# Editing a minibinder against a bacterial Hsp90

The target was a sequence from Bacillota identified as the molecular chaperone Hsp90, possibly a single domain of it.

Target: MNKEILNEVVEFTHELLKTPTCCQELKDVANEWLNAIGSENEKVMTEKYVAELKEDIMPIENLIAFADSKAGQDYFGEKTAKDIVVHSKEIQAQGAQYCDCPACAIVEKILKKCGEIK

Starting binder, 73 residues: MTVEEFLAAVRRRKRENPELSQDEIMLDLGPMLRRLGDSIAEALKGEEPVPNKMEVNSILYQAGRFALEELEQ

The site combined a polar stretch at target residues 19 to 25, a hydrophobic patch formed by Met58, Leu63, Phe66, Tyr75 and Phe76, and a region around Asp83, Ile84, His87 and Cys99 to Cys104. The binder met it mainly through its third helix, supported by its second.

Every structure and binding outcome here was predicted by computation, not measured. Each design was compared with the parent sequence, meaning the best one so far. Edited positions always belong to the binder.

## Design 1: Lys53Gln and Glu55Tyr

Early in helix 3, Lys53 formed a salt bridge with target Glu25, and Glu55 lay against target Met58. Given these edits, the model expected unaltered binding, and the parent stayed. Gln53 gave up the bridge and touched target Cys23, while Tyr55 added a hydrogen bond to target Asn62. Either the bridge was dispensable or the new contacts compensated.

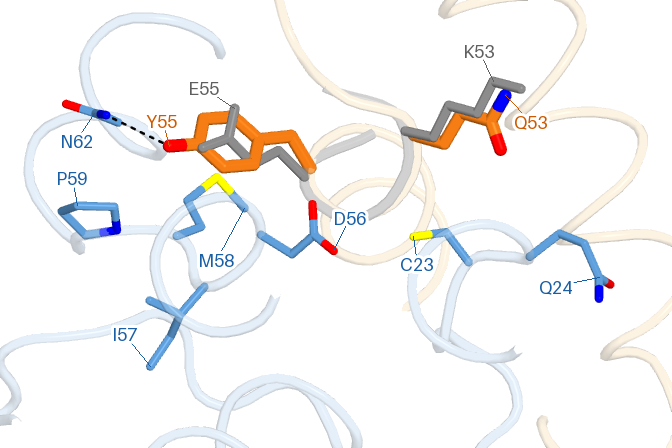
Lys53Gln and Glu55Tyr near target Cys23, Met58 and Asn62, with old side chains gray, new ones orange and target residues blue. Only one of the repeated predictions is pictured each time, with dashes for its possible hydrogen bonds; a bond that most other predictions lack is treated as absent in the text.

## Design 2: Ser58Phe and Glu70Asp

In helix 3, Ser58 touched target Cys101, and Glu70 paired with target Lys79. The swaps left a much weaker predicted binder and were discarded. Phe58 reached target Leu63, Ile84 and Cys99 to Cys101, while the shorter Asp70 lost the salt bridge. The ring may have crowded a space suited to serine, though the lost charge pair could also have mattered.

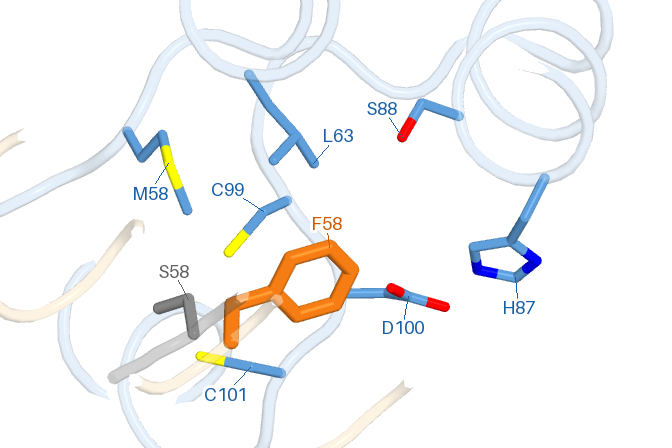
Ser58Phe among target Leu63, Cys99, Asp100 and Cys101.

## Design 3: Leu33Val and Leu60Ile

Leu33 in helix 2 contacted target Thr21, and Leu60 in helix 3 contacted target Phe76. Against the parent, this variant was predicted to bind more weakly and was dropped. Ile60 retained its partner, but Val33 only grazed target Pro20 and Thr21. Lost reach was one plausible cause; another was that both replacements branch at the beta carbon, which helices accommodate less well.

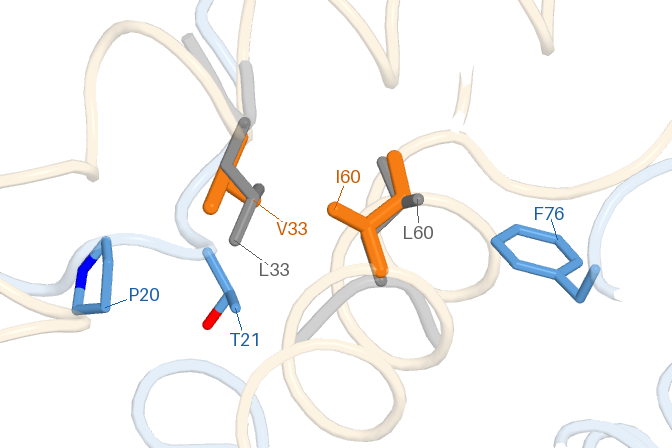
Leu33Val and Leu60Ile with target Pro20, Thr21 and Phe76.

## Design 4: Leu44Val and Phe66Leu

Leu44 in helix 2 spanned target Phe66 and Tyr75. The binder's own Phe66, in helix 3, met target Asp83, Ile84 and His87. The prediction was for no change in binding, so the parent remained. Val44 kept only Tyr75, and Leu66 let go of His87. Smaller hydrophobic side chains apparently sufficed at both positions.

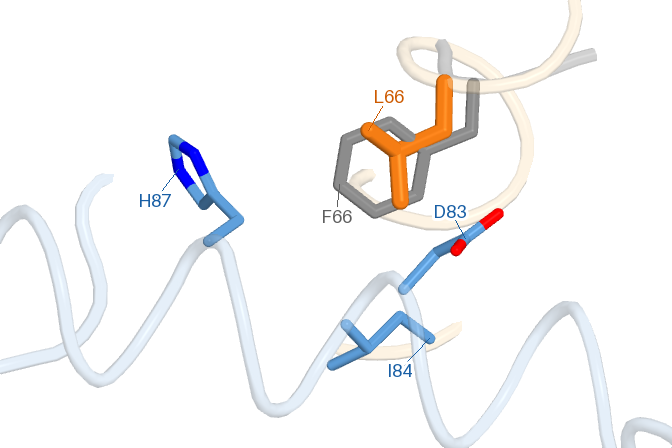
Phe66Leu beside target Asp83, Ile84 and His87.

## Design 5: Ile40Glu and Lys53Tyr

Ile40 in helix 2 rested against target Tyr75, while Lys53 supplied the bridge to target Glu25. The modelled variant associated far less readily and was rejected. Both replacements touched the same partners, but the bridge disappeared. Since design 1 had tolerated that loss, suspicion fell on placing a carboxylate against an aromatic surface, or on the bulk of Tyr53.

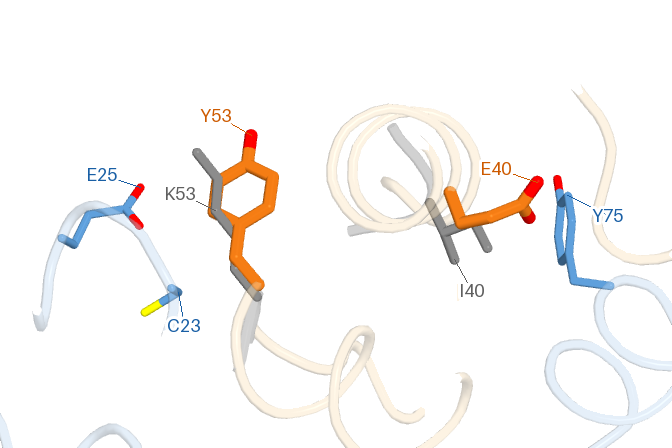
Ile40Glu and Lys53Tyr with target Tyr75, Cys23 and Glu25.

## Design 6: Ala43Leu and Phe66Val

Ala43 in helix 2 scarcely reached target Tyr75, and binder Phe66 lay across target Asp83, Ile84 and His87. With these edits, the model expected improved binding, and this became the parent sequence.

Leu43 now engaged Tyr75, although binder Val3 and Ile40 lost touch with it. Val66 kept only Asp83, while binder Gln62 gained target Ile84 and Cys99, and Arg65 gained His87. Leucine probably covered the tyrosine ring better, and removing phenylalanine may have let its neighbours settle closer. Neither edit could be credited alone.

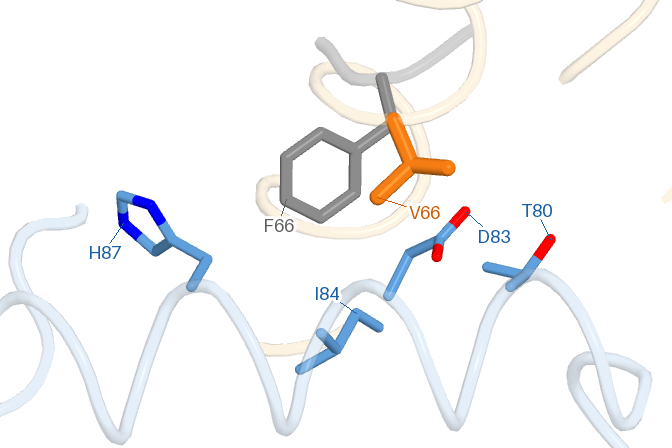
Phe66Val near target Thr80, Asp83, Ile84 and His87.

## Design 7: Asn57Ile and Val66Tyr

Asn57 in helix 3 hydrogen-bonded to the backbone of target Thr21, and Val66 touched target Asp83. The substitutions gave a far weaker binder in the prediction and were not kept. Ile57 contacted target Thr21 and Cys23 but could not make the bond. Tyr66 bonded to the Asp83 backbone, while binder Gln62 lost target Ile84 and Cys99. An unsatisfied backbone group, renewed crowding, or both could explain the decline.

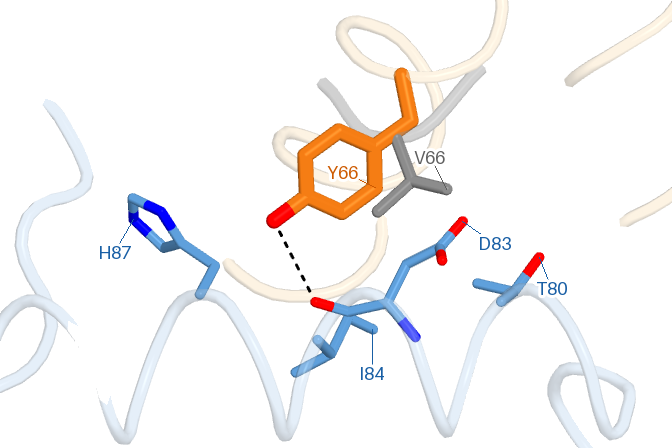
Val66Tyr alongside target Asp83, Ile84 and His87.

## Design 8: Leu33Trp and Gln62Val

Leu33 touched target Thr21. Gln62, midway along helix 3, contacted target Ile84 and Cys99 and hydrogen-bonded to Asp100. The variant's predicted binding was weaker, and the parent stood. Trp33 covered target Pro20 and Thr21, while Val62 met Ile84 and His87 without the bond. Binder Lys53 also lost its salt bridge, so the large indole may have disturbed the fit along that edge.

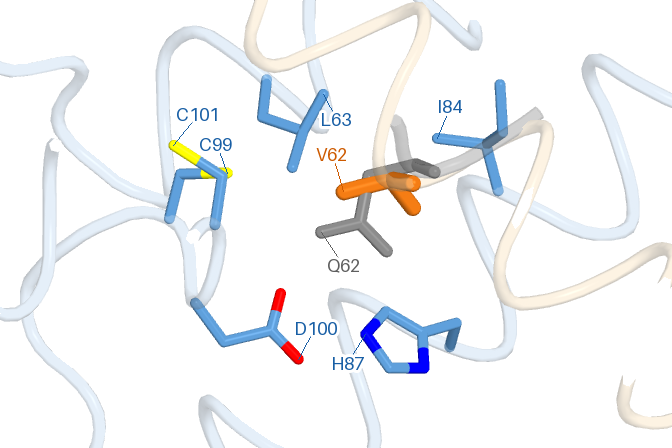
Gln62Val near target Ile84, His87, Cys99 and Asp100.

## Design 9: Met54Gln and Glu55Gln

Met54, early in helix 3, sat among target Cys23, Leu26, Asp56, Ala103 and Cys104. Binder Glu55 touched target Met58. The forecast was better binding, and both edits entered the parent sequence.

Gln54 gave up Ala103 and Cys104 but hydrogen-bonded to the backbone of target Thr21 and Cys23. Gln55 kept Met58 and bonded to the backbone of target Glu55 and Ile57. Binder Asp23, Met26 and Leu27 also met target Pro20, as Arg34 left it. An amide both donates and accepts hydrogen bonds, which likely suited these exposed backbone groups. Removing a negative charge near target Glu55 and Asp56 may also have helped.

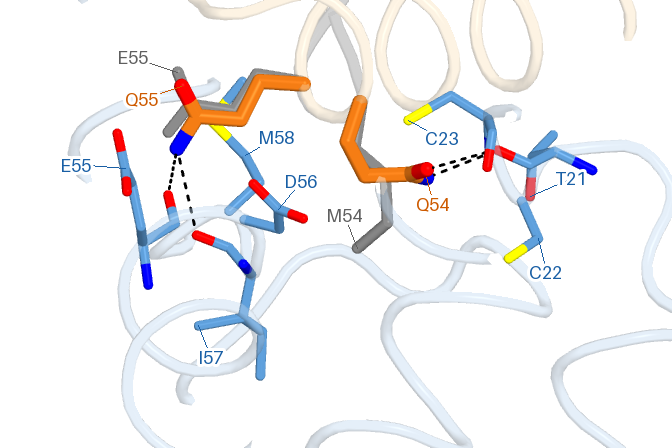
Met54Gln and Glu55Gln with target Thr21, Cys23, Glu55 and Ile57.

## Design 10: Leu44Gln and Lys53Ala

Leu44 lay against target Phe66 and Tyr75, and Lys53 paired with target Glu25. The modelled variant bound far less readily and was set aside. Gln44 only brushed target Phe66 and Ala71. Ala53 touched target Cys23, and binder Arg34 took over the bridge to Glu25. With that charge still paired, lost hydrophobic cover at position 44 seemed the likelier cause.

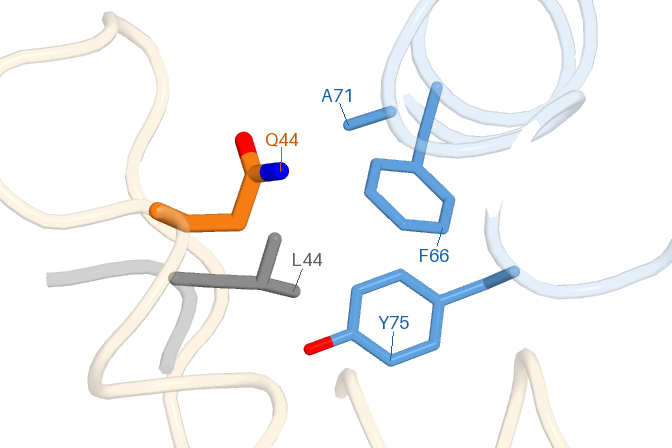
Leu44Gln near target Phe66, Ala71 and Tyr75.

## Design 11: Leu27Tyr and Gln62Arg

Leu27 in helix 2 touched target Pro20, and Gln62 bonded to target Asp100. Given this pair, the model expected much the same binding, so the parent was retained. Arg62 made a salt bridge with Asp100 and a hydrogen bond to target His87. However, Tyr27 hardly reached the target, and binder Asp23 and Met26 left Pro20. Gains and losses may have cancelled.

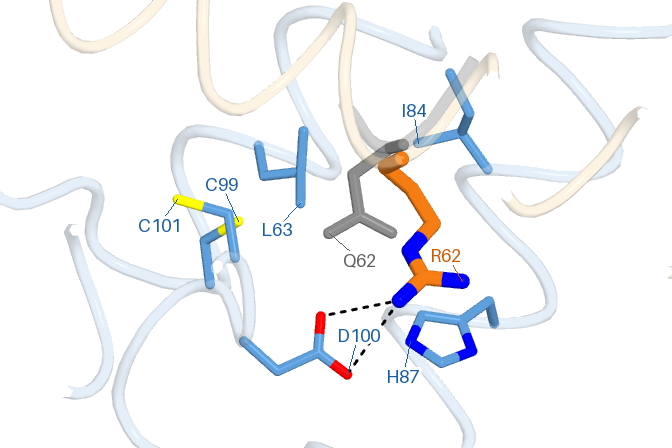
Gln62Arg with target Ile84, His87 and Asp100.

## Design 12: Val3Phe and Gln54Met

Val3 in helix 1 contacted target Phe76, and Gln54 bonded to the backbone of target Thr21 and Cys23. These swaps produced a much weaker predicted binder and were abandoned. Met54 regained its original contacts at the expense of those bonds. Phe3 reached target Tyr75 and Phe76, but binder Leu44, Pro51 and Leu60 each lost an aromatic partner. The result supported glutamine at 54, although Phe3 may also have disrupted the patch.

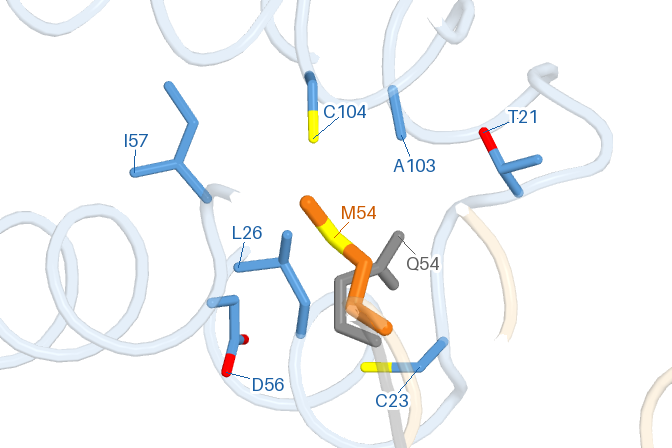
Gln54Met among target Thr21, Cys23, Ala103 and Cys104.

## Design 13: Leu60Val and Gln62Val

Leu60 touched target Phe76, while Gln62 met target Ile84, Cys99 and Asp100. Variant and parent were predicted to bind about equally, and the parent continued. Val60 kept Phe76, and Val62 contacted target Ile84 and His87. The Asp100 bond thus appeared dispensable. Tolerance of these edits also pointed toward position 33 as the source of the declines in designs 3 and 8.

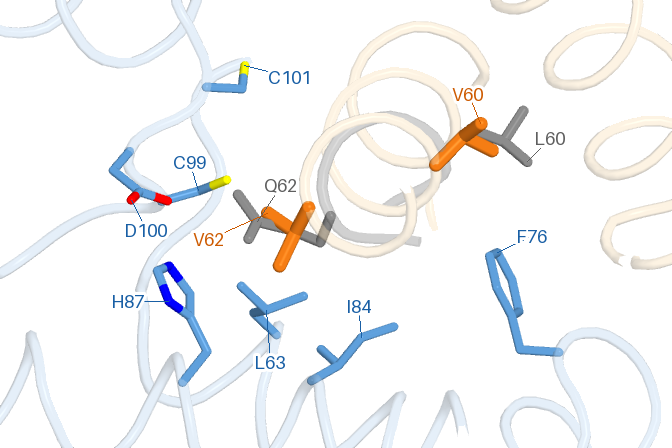
Leu60Val and Gln62Val with target Phe76, Ile84 and His87.

## Design 14: Ser58Thr and Ala63Asn

Ser58 adjoined target Cys101, and Ala63, also in helix 3, touched target Phe76. The computed verdict was worse binding, and neither edit survived. Thr58 added target Met58 and Cys99, and Asn63 bonded to the Phe76 backbone. These gains did not explain the result. Both positions may have been short of room, and both replacements favor helices less.

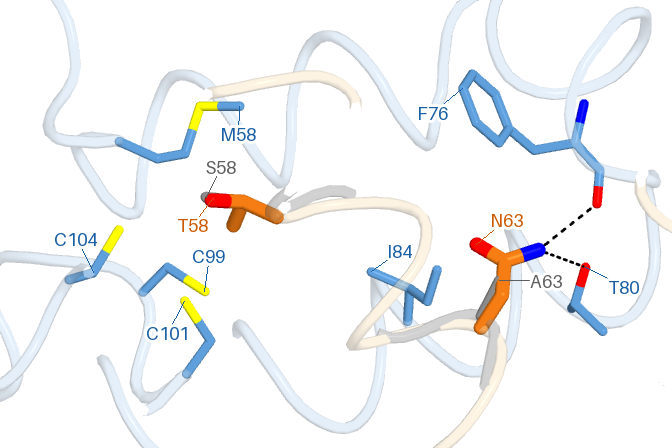
Ser58Thr and Ala63Asn near target Met58, Phe76, Cys99 and Cys101.

## Design 15: Leu27Phe and Gln62Arg

Leu27 lay on target Pro20, and Gln62 hydrogen-bonded to target Asp100. The modelled variant associated about as readily as the parent, which was kept. As in design 11, Arg62 bound target Asp100 and His87 while the ring at 27 made only glancing contact. The similar outcomes suggested that the tyrosine hydroxyl had mattered little.

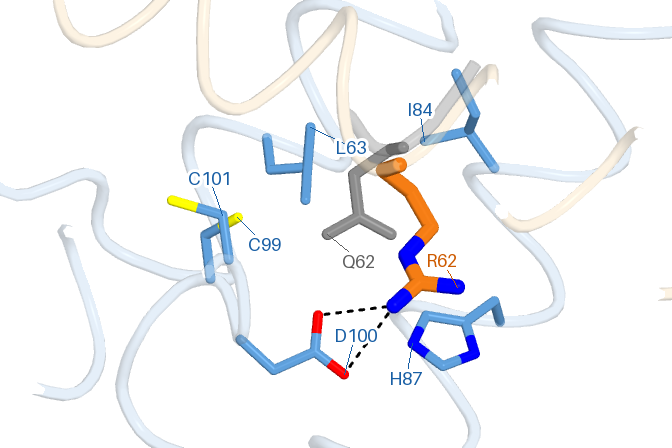
Gln62Arg beside target His87, Cys99 and Asp100.

## Design 16: Ile59Trp and Val66Ile

Ile59 in helix 3 fitted against target Met58, Phe66 and Phe76, while Val66 touched target Asp83. The model expected greatly diminished binding, and the edits were rejected. Trp59 lost Met58 and extended to target Leu63, Ala67, Gly72, Ala81 and Ile84. Ile66 merely added Ile84. Because leucine at 66 had been tolerated, an overfilled pocket at 59 was the more plausible explanation.

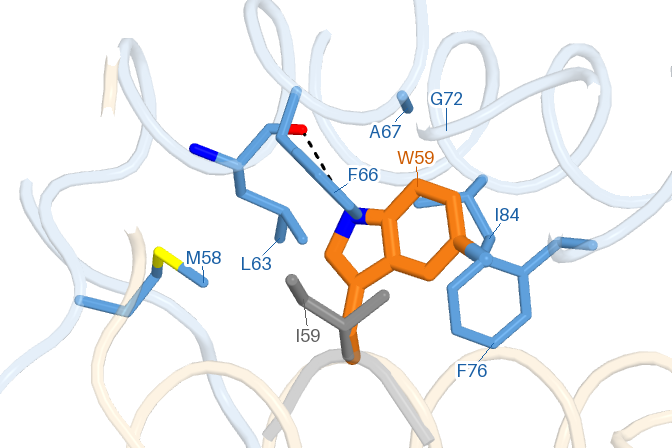
Ile59Trp among target Met58, Leu63, Phe66 and Phe76.

## Design 17: Ser58Ala and Gly64Ala

Ser58 touched target Cys101, whereas Gly64 in helix 3 had no consistent partner. The swaps left an equally good predicted binder, and the parent was unchanged. Ala58 contacted target Cys99 and Cys101, and Ala64 still made no steady contact. Together with the phenylalanine and threonine variants, this suggested that position 58 needed small size more than a hydroxyl.

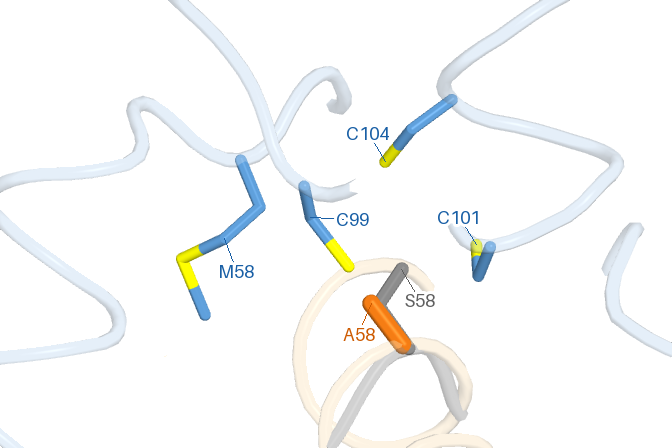
Ser58Ala near target Cys99 and Cys101.

## What the target wants from a binder

The best sequence was design 9, carrying Ala43Leu, Met54Gln, Glu55Gln and Phe66Val. It was predicted to bind far better than the starting binder, with a confidently modelled interface.

Final binder: MTVEEFLAAVRRRKRENPELSQDEIMLDLGPMLRRLGDSIAELLKGEEPVPNKQQVNSILYQAGRVALEELEQ

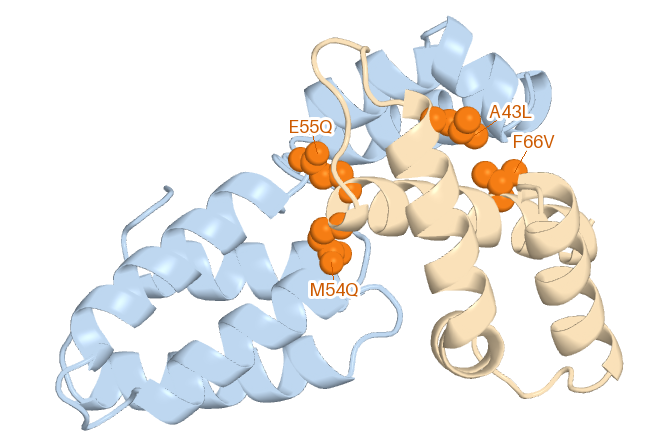
The whole final complex, with the target pale blue, the binder pale orange and side chains that differ from the start as orange spheres.

Because edits came in pairs, preferences at single positions remained inferences. The predictions favored amides at binder positions 54, 55 and 57, hydrogen-bonding to the target backbone at Thr21, Cys23, Glu55 and Ile57. They also favored medium-sized aliphatic side chains at 40, 43, 44, 59 and 60, around target Phe66, Tyr75 and Phe76.

Small residues suited positions 58 and 63. The best design held valine at 66, leucine at 33, and lysine and glutamate at 53 and 70, opposite target Glu25 and Lys79. Position 62 accepted glutamine, arginine or valine.

The predictions disfavored charged or polar replacements at 40 and 44, loss of the backbone-binding amides, and bulky rings at 3, 33, 58 and 59. Additional contacts alone were a poor guide, since several variants that touched more of the target were predicted to bind it less well.